Researcher: The target is a DUF2493 domain-containing protein, possibly just one domain of it: MKIAVIGSRTFDDAKFLSETLDAHNISLLISGGASGADALAEQYAHQKGVKTHIIKPDYKRFGRGATFVRNKEIVLSSEMLIAFWDGKSKGTQYTIEMARTHNVKVQVKYF

The binder is a nanobody, numbered sequentially rather than by an antibody scheme: QVQLQESGGGLVQAGDSLRLSCAASGRTFRNRVMGWFRQAPGKEREFVAASVSGTFYADSVKGRFTISRNNAKNTVYLQMNSLKPEDTAVYYCVAARYVDEVTGLLPSRVDYWGQGTQVTVSS

This is the structural model for those sequences.
């Protein structure tokens, strides 16, 4: 299964992330290349030998909209999205909502 | 260290309302998932409700129960309306780090448990 991991930069619990991802059979881990949840997911994939696809914002091409475009690409590349979310970030909220409207399965772990 | 103390339990008739309160001490209330579990006689503890940035409910209580919190008073509340005999249980206030939007909170993910307060709903 192609699984995207998103979430807050303040998420720092590698053990909880590992336990969460261990429940899935992951063929490709998709990440935005940010700190926090993204970085921990990338570490998980490297430790487990899971293929990664890291999609970073293209500020040269999209300017201030780069993170929005990147997040849409993450959603459209995934079959499932797992969010580690502090409940505050509007970017994470928007990405979750976009995944649902595109019929991408969503799990939200609030912290 | 977090200490959780429930209050507001009691004996009521079906259709009545009760409000449970949980006072938290130890200065870990902020940025915590706060919630409620219940345990009926002879059954496993089950998730009831949680509050963090949003609210989460077990299907059996949706539309009847409301969780709220007052961070200034370090208190979480459970307003229970339209009570049924099957709501009879010991209600536990809980604190945790994470809640899943769909499955709620697993007992193994609870960091701190209150001592519980009995709610009895007679027909």
């Amino acid at each position: 299964m192609k699984i995207a991991v998103i979430g807050s930069r303040t998420f720092d619990d590698a053990k909880f992330l590992s336990e969460t991802l261990d429940a899935h059979n992951i063929s490709l881990l998709i990440s935005g290349g940010a700190s926090g949840a993204d970085a921990l997911a990338e570490q998980y994939a490297h430790q487990k030998g899971v293929k990664t696809h890291i999609i970073k914002p293209d500020y040269k091409r999209f300017g201030r909209g780069a993170t929005f475009v990147r997040n849409k690409e993450i959603v459209l590349s995934s079959e499932m999205l797992i969010a580690f979310w502090d409940g505050k970030s509007k970017g994470t909220q928007y990405t979750i909502e976009m995944a649902r409207t595109h019929n991408v399965k969503v799990q939200v772990k609030y912290f | 260290q977090v200490q959780l103390q429930e209050s507001g339990g009691g004996l009521v008739q079906a259709g009545d309302s009760l409000r449970l309160s949980c006072a938290a001490s130890g200065r870990t209330f902020r940025n915590r998932v706060m919630g409620w579990f219940r345990q009926a006689p002879g059954k496993e503890r089950e998730f009831v409700a949680a509050s963090v940035s949003g609210t989460f409910y077990a299907d059996s209580v949706k539309g009847r129960f409301t969780i709220s919190r007052n961070n200034a008073k370090n208190t979480v509340y459970l307003q229970m309306n339209s009570l049924k005999p099957e709501d009879t249980a010991v209600y536990y206030c809980v604190a945790a780090r994470y809640v899943d939007e769909v499955t709620g909170l697993l007992p193994s993910r609870v960091d701190y448990w209150g001592q519980g307060t009995q709610v009895t709903v007679s027909s």

How does it sit?

Modeller: The prediction can't place it reliably on the target. Every structure and change in binding I describe is computed, not measured.

Researcher: Take R97→I in the binder's CDR3, whose contacts are so far unknown. Is binding lost?

Modeller: Yes, predicted binding declines. The placement stays uncertain, so no contact explains it.

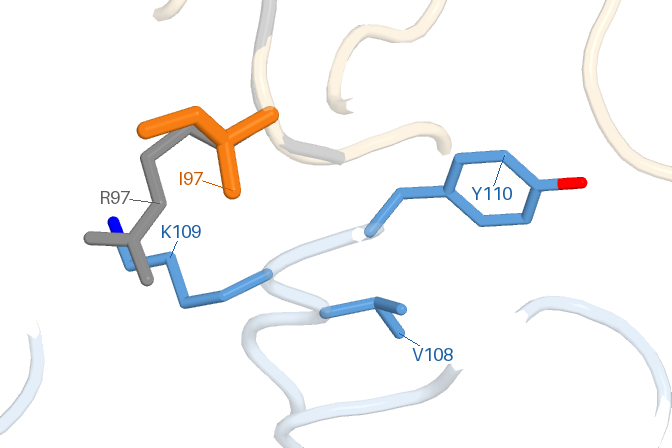
R97→I near target V108, K109 and Y110, with the old binder laid onto the new pose; the old side chain is gray, the new orange and the target's residues blue. Dashes in these pictures mark polar contacts in a single prediction; some don't hold up in repeat predictions, and the text doesn't count them.

Researcher: Assess whether V99→I, E101→K and R109→H, all in that same unplaced CDR3, damage binding.

Modeller: They do; modelled binding suffers. There is still no dependable pose, and no way to separate their effects.

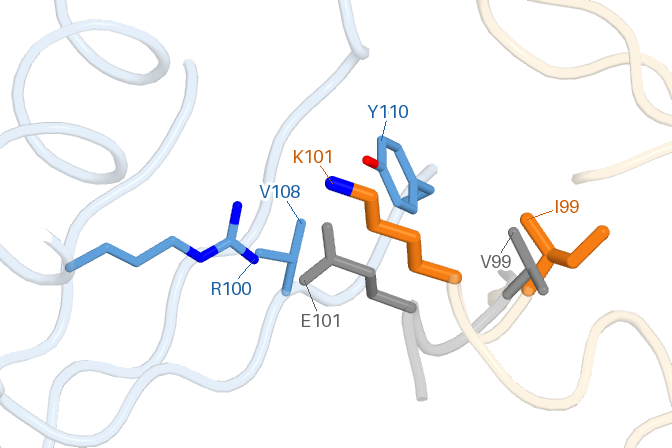
E101→K and V99→I, with target R100, V108 and Y110.

Researcher: V102 in CDR3 has no known partner either. Does V102→E weaken binding?

Modeller: No, it's predicted to strengthen it, and this mutant becomes the incumbent, the best design so far. The nanobody now settles into a pose, though E102 itself has no consistent partner. An acid may suit an exposed loop better than valine, but that's conjecture.

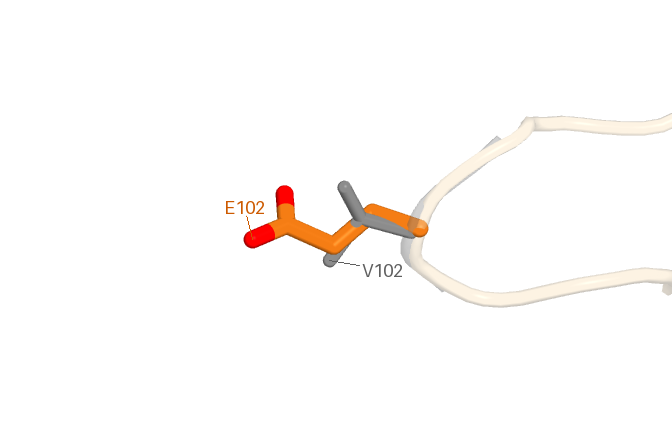
V102→E, with no target residue close enough to draw.

Researcher: In the incumbent, S53 of CDR2 rests against target G87. Is binding lost with S53→L?

Modeller: Yes, it falls in the prediction, and the pose becomes uncertain. Leucine is probably too bulky so near the target's loop backbone.

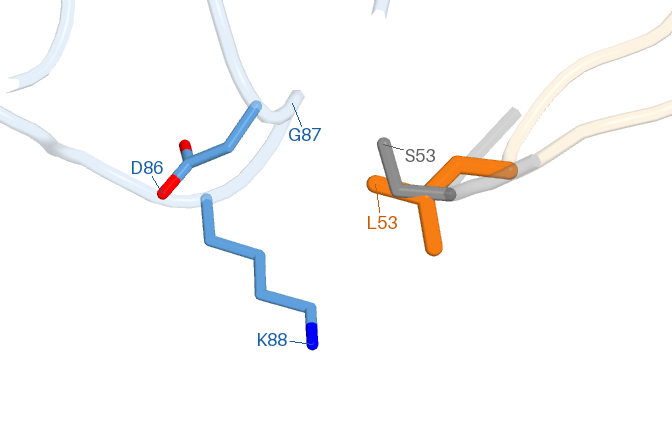
S53→L, with target D86, G87 and K88.

Researcher: Y98 in CDR3 touches target F11, D13, F16 and F111, and hydrogen-bonds to D13. Assess whether Y98→I damages binding.

Modeller: It doesn't; computed binding is about level, so the incumbent stays. Isoleucine gives up the hydrogen bond and F111 but reaches target K109, while binder V99 loses its packing against target Y110. Hydrophobic contact seems to matter more here than the hydroxyl.

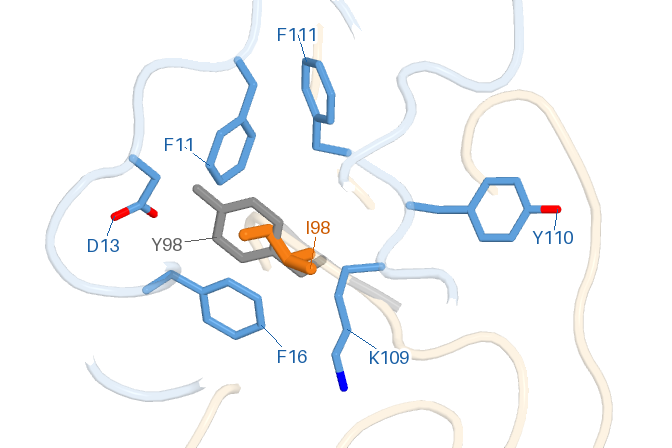
Y98→I, with target F11, D13, F16, K109, Y110 and F111.

Researcher: Binder R97 now forms a salt bridge with target D13. Does R97→L weaken binding?

Modeller: Yes, the prediction says it does, and the placement turns unreliable. Leucine can't pair with an aspartate. Isoleucine also fared worse here, so the charge probably matters.

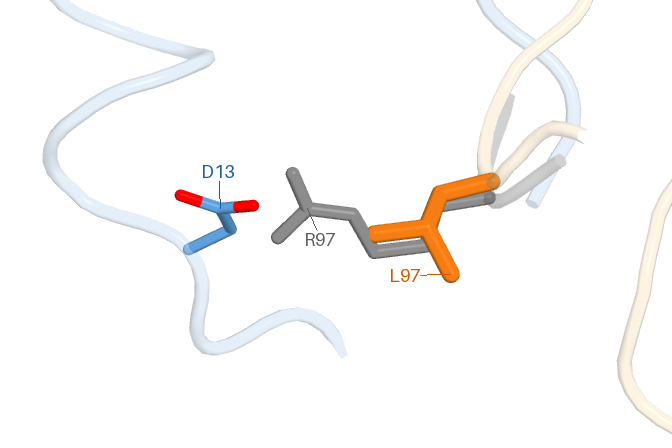
R97→L, with target D13.

Researcher: Binder E101 makes a salt bridge with target R100, hydrogen-bonds backbone to backbone with V108, and lies against V108 and Y110. Is binding lost with E101→M?

Modeller: Yes, predicted binding drops sharply, leaving no clear pose. Methionine could offer the same backbone bond and similar packing, so the missing salt bridge is the likely cause.

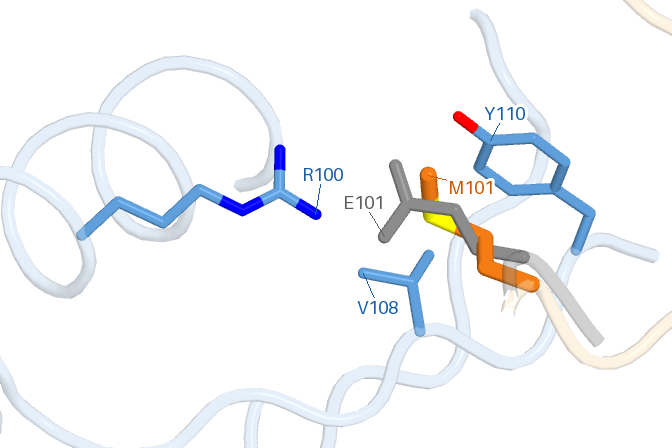
E101→M, with target R100, V108 and Y110.

Researcher: Next are G54→P, Y98→I and V99→F. G54 in CDR2 has no regular partner, Y98 sits among target F11, D13, F16 and F111, and V99 touches target Y110 and hydrogen-bonds with it through their backbones. Assess whether these damage binding.

Modeller: They don't; modelled binding improves, and all three carry forward. P54 adds contact with target Y110, I98 lies against F16 and F111, and F99 keeps both interactions with Y110. Since Y98→I alone was neutral, better enclosure of that tyrosine may be responsible, but no single substitution can take the credit.

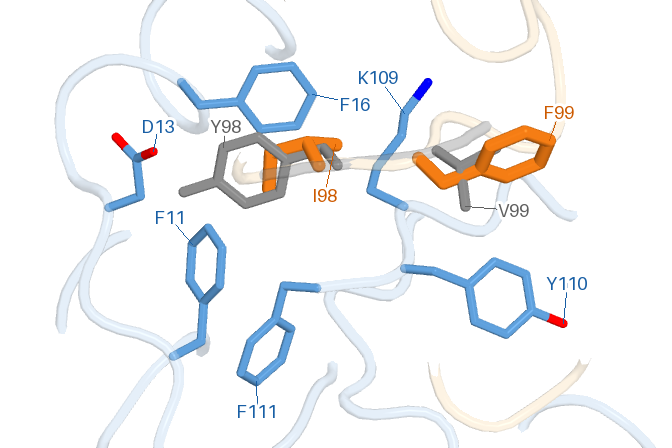
Y98→I and V99→F, with target F11, D13, F16, K109, Y110 and F111.

Researcher: V33 in CDR1 makes no lasting contact. Does V33→I weaken binding?

Modeller: No, predicted binding looks essentially unaffected, and we keep valine. The longer side chain reaches target Y110 and F111, but an added contact needn't bring a gain.

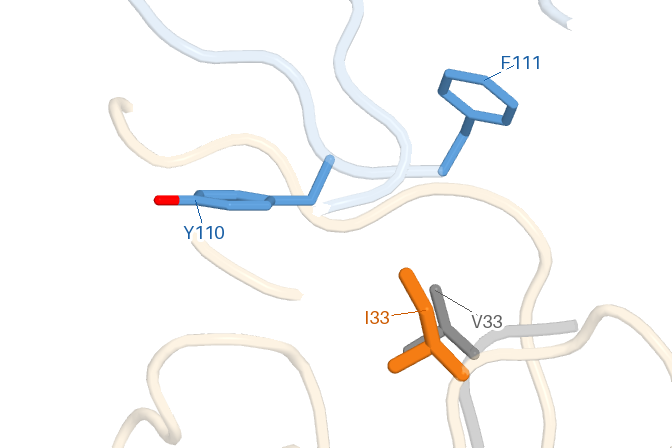
V33→I, with target Y110 and F111.

Researcher: Binder S53 now touches target G87 and K88, and F99 holds Y110 as before. R109, in CDR3, leans on target F16 and forms a salt bridge with E19. Is binding lost with S53→N, F99→T and R109→Y?

Modeller: Yes, computed binding declines steeply and the pose is no longer trustworthy. This mutant enlarges a closely placed serine, removes an aromatic ring beside Y110 and withdraws E19's charge partner. Any of these could contribute.

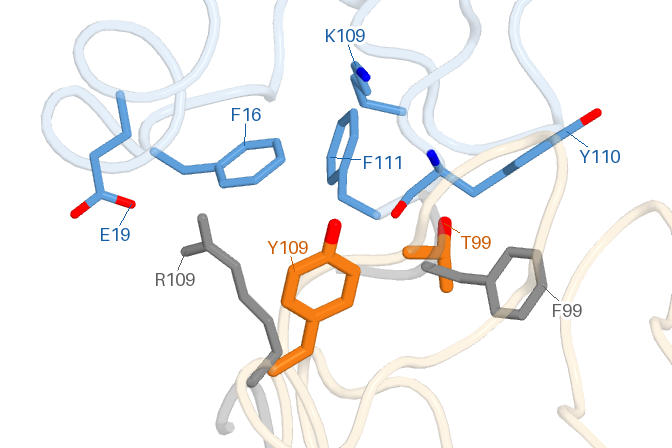
F99→T and R109→Y, with the mutant laid onto the earlier design's pose, beside target F16, E19, K109, Y110 and F111.

Researcher: F56 in CDR2 also lies against target Y110. Assess whether F56→Q damages binding.

Modeller: It does; binding is predicted to suffer badly, and the nanobody loses its defined position. Polar, flexible glutamine is presumably a poor replacement for a flat ring against tyrosine.

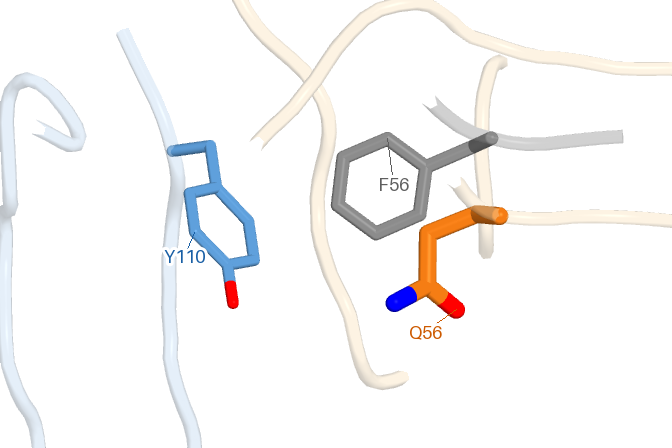
F56→Q, with target Y110.

Researcher: M34 in CDR1 has no consistent target partner. Does M34→R weaken binding?

Modeller: No, it strengthens predicted binding greatly, giving a new incumbent. R34 has no partner either, but binder R32 gains a hydrogen bond to the backbone of target F111, despite coming near the like-charged K88. The effect may be indirect, through the shape of CDR1.

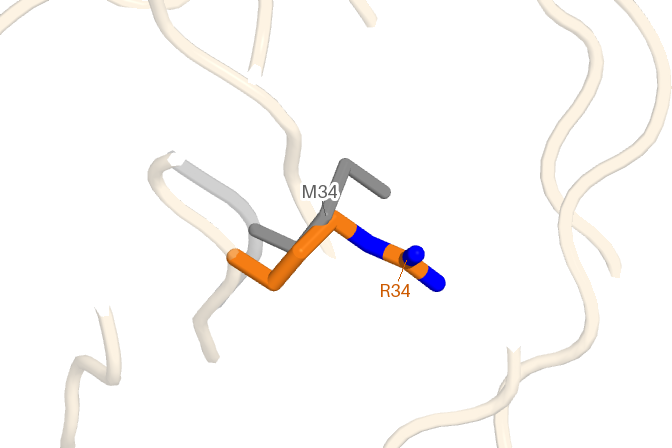
M34→R, with no target residue near enough to show.

Researcher: F29, also in CDR1, doesn't reliably touch the target. Is binding lost with F29→S?

Modeller: No, the prediction shows a gain, so S29 is carried forward. Serine makes no lasting contact either, which leaves the improvement unexplained.

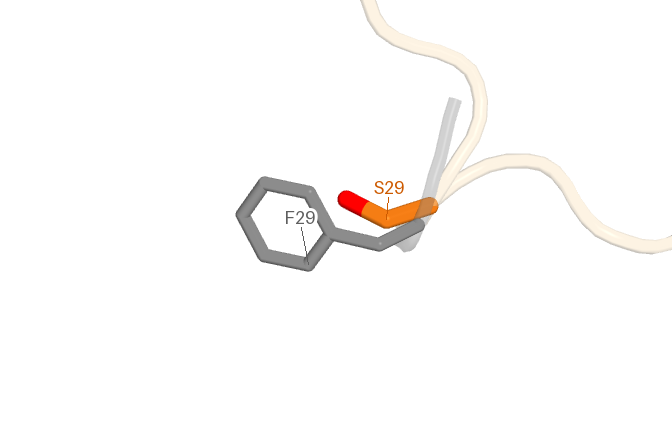
F29→S, with no target residue within drawing range.

Researcher: Binder R32 hydrogen-bonds to the backbones of target D86 and F111, close to K88, while P54 and F56 touch Y110. Assess whether R32→K, P54→W and F56→Y damage binding.

Modeller: They do; modelled binding suffers heavily. W54 reaches target W85, both W54 and Y56 touch and hydrogen-bond to Y110, and binder E101 also meets Y110. But K32 holds nothing steadily. Arginine's branched tip can bridge backbone carbonyls more readily than lysine's, so that loss may outweigh the additions, though crowding by tryptophan is also possible.

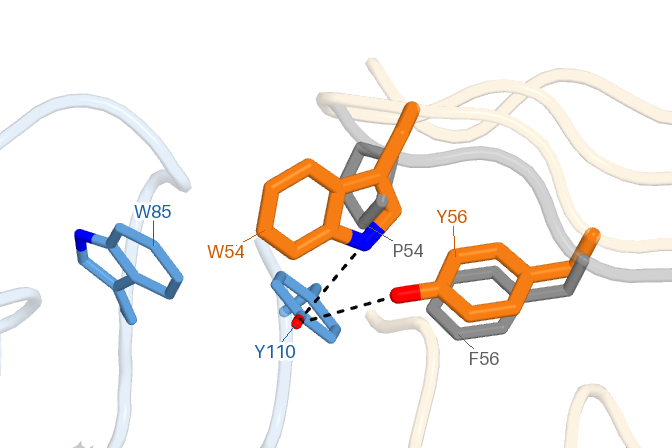
P54→W and F56→Y, with target W85 and Y110.

Researcher: V52 in CDR2 joins F56 against target Y110, and R97 pairs with D13. Do V52→M, F56→Q and R97→F weaken binding?

Modeller: Yes, by a wide margin in the prediction. M52 still touches target Y110 and binder E101 comes against it, but Q56 disengages. F97 trades the salt bridge for packing against target F11, D13 and F111. F56→Q and uncharged residues at 97 each hurt earlier, so both are suspects, and M52 can't be judged.

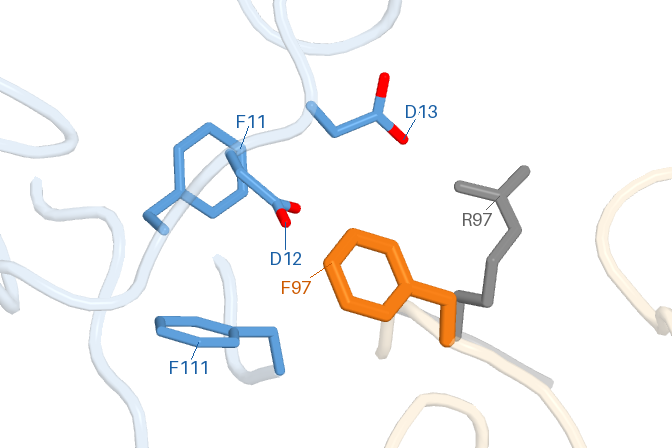
R97→F, with target F11, D12, D13 and F111.

Researcher: Binder F99 still has its backbone bond and packing with target Y110. Is binding lost with F99→M alone?

Modeller: Yes, predicted binding declines. The backbone bond survives but the packing goes. Binder E101 picks up Y110, while E102 loses a contact it had acquired with target Q107. Valine and phenylalanine could both pack here, so methionine's flexibility may be the drawback.

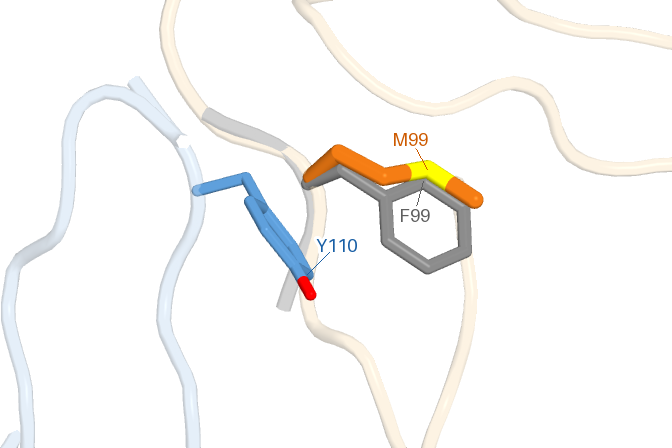
F99→M, with target Y110.

Researcher: Binder D100 in CDR3 lies along target K109 and forms a salt bridge with it. Assess whether D100→L damages binding.

Modeller: It does; computed binding is far poorer. Leucine touches target F16 and K109, binder E101 meets Y110, and E102 takes over the salt bridge to K109. Apparently a nearby acid can't replace one at position 100.

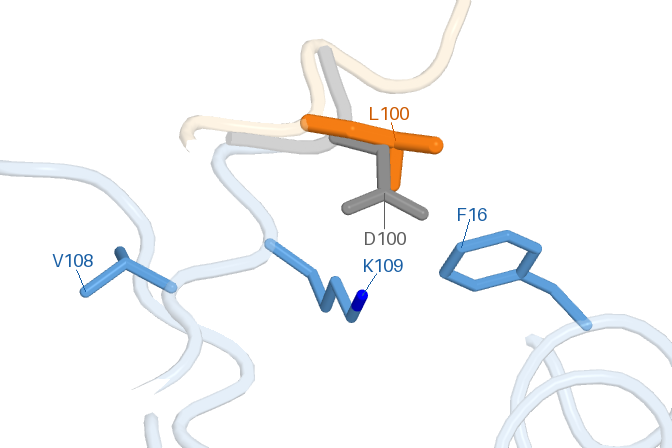
D100→L, with target F16, V108 and K109.

Researcher: Which design comes out best overall?

Modeller: The incumbent carrying F29→S, M34→R, G54→P, Y98→I, V99→F and V102→E. Its predicted binding is far better than the starting design's, and its interface is modelled with confidence.

Its sequence is: QVQLQESGGGLVQAGDSLRLSCAASGRTSRNRVRGWFRQAPGKEREFVAASVSPTFYADSVKGRFTISRNNAKNTVYLQMNSLKPEDTAVYYCVAARIFDEETGLLPSRVDYWGQGTQVTVSS

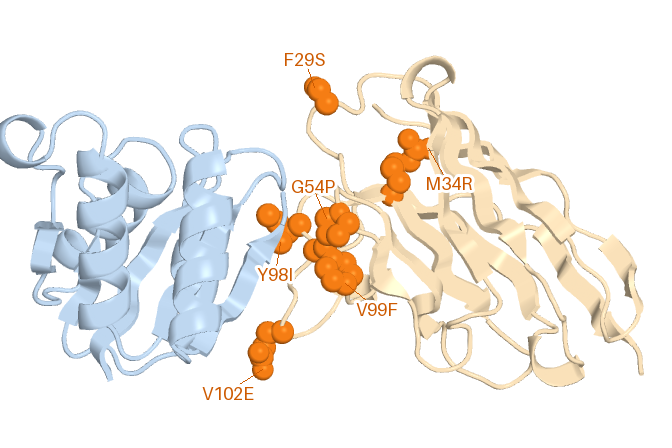
The whole final complex, with the target pale blue, the binder pale orange and the side chains that differ from the start as orange spheres.

Researcher: What does this target want from a binder?

Modeller: The predictions favor a CDR3 that runs along the target's last strand, with binder F99 and E101 bonding to the backbones of Y110 and V108. They favor matched charges around it: binder R97 with target D13, D100 with K109, and E101 with R100. Binder R109 and R30 also pair with target E19 and D12, though neither was changed alone.

Target Y110 is best surrounded by nonpolar side chains, here binder V52, P54, F56 and F99, with the rings at 56 and 99 worth keeping. Binder position 98 accepts tyrosine or isoleucine against target F16. A small serine suits 53, beside target G87, and arginine appears to suit 32, at the backbones of D86 and F111. Binder S29, R34 and E102 are favored too, although each helped without making a steady contact of its own.

The predictions argue against swapping the paired charges for hydrophobic residues, adding bulk at 53 or putting glutamine at 56. Extra contacts elsewhere don't appear to make up for losing one of these anchors.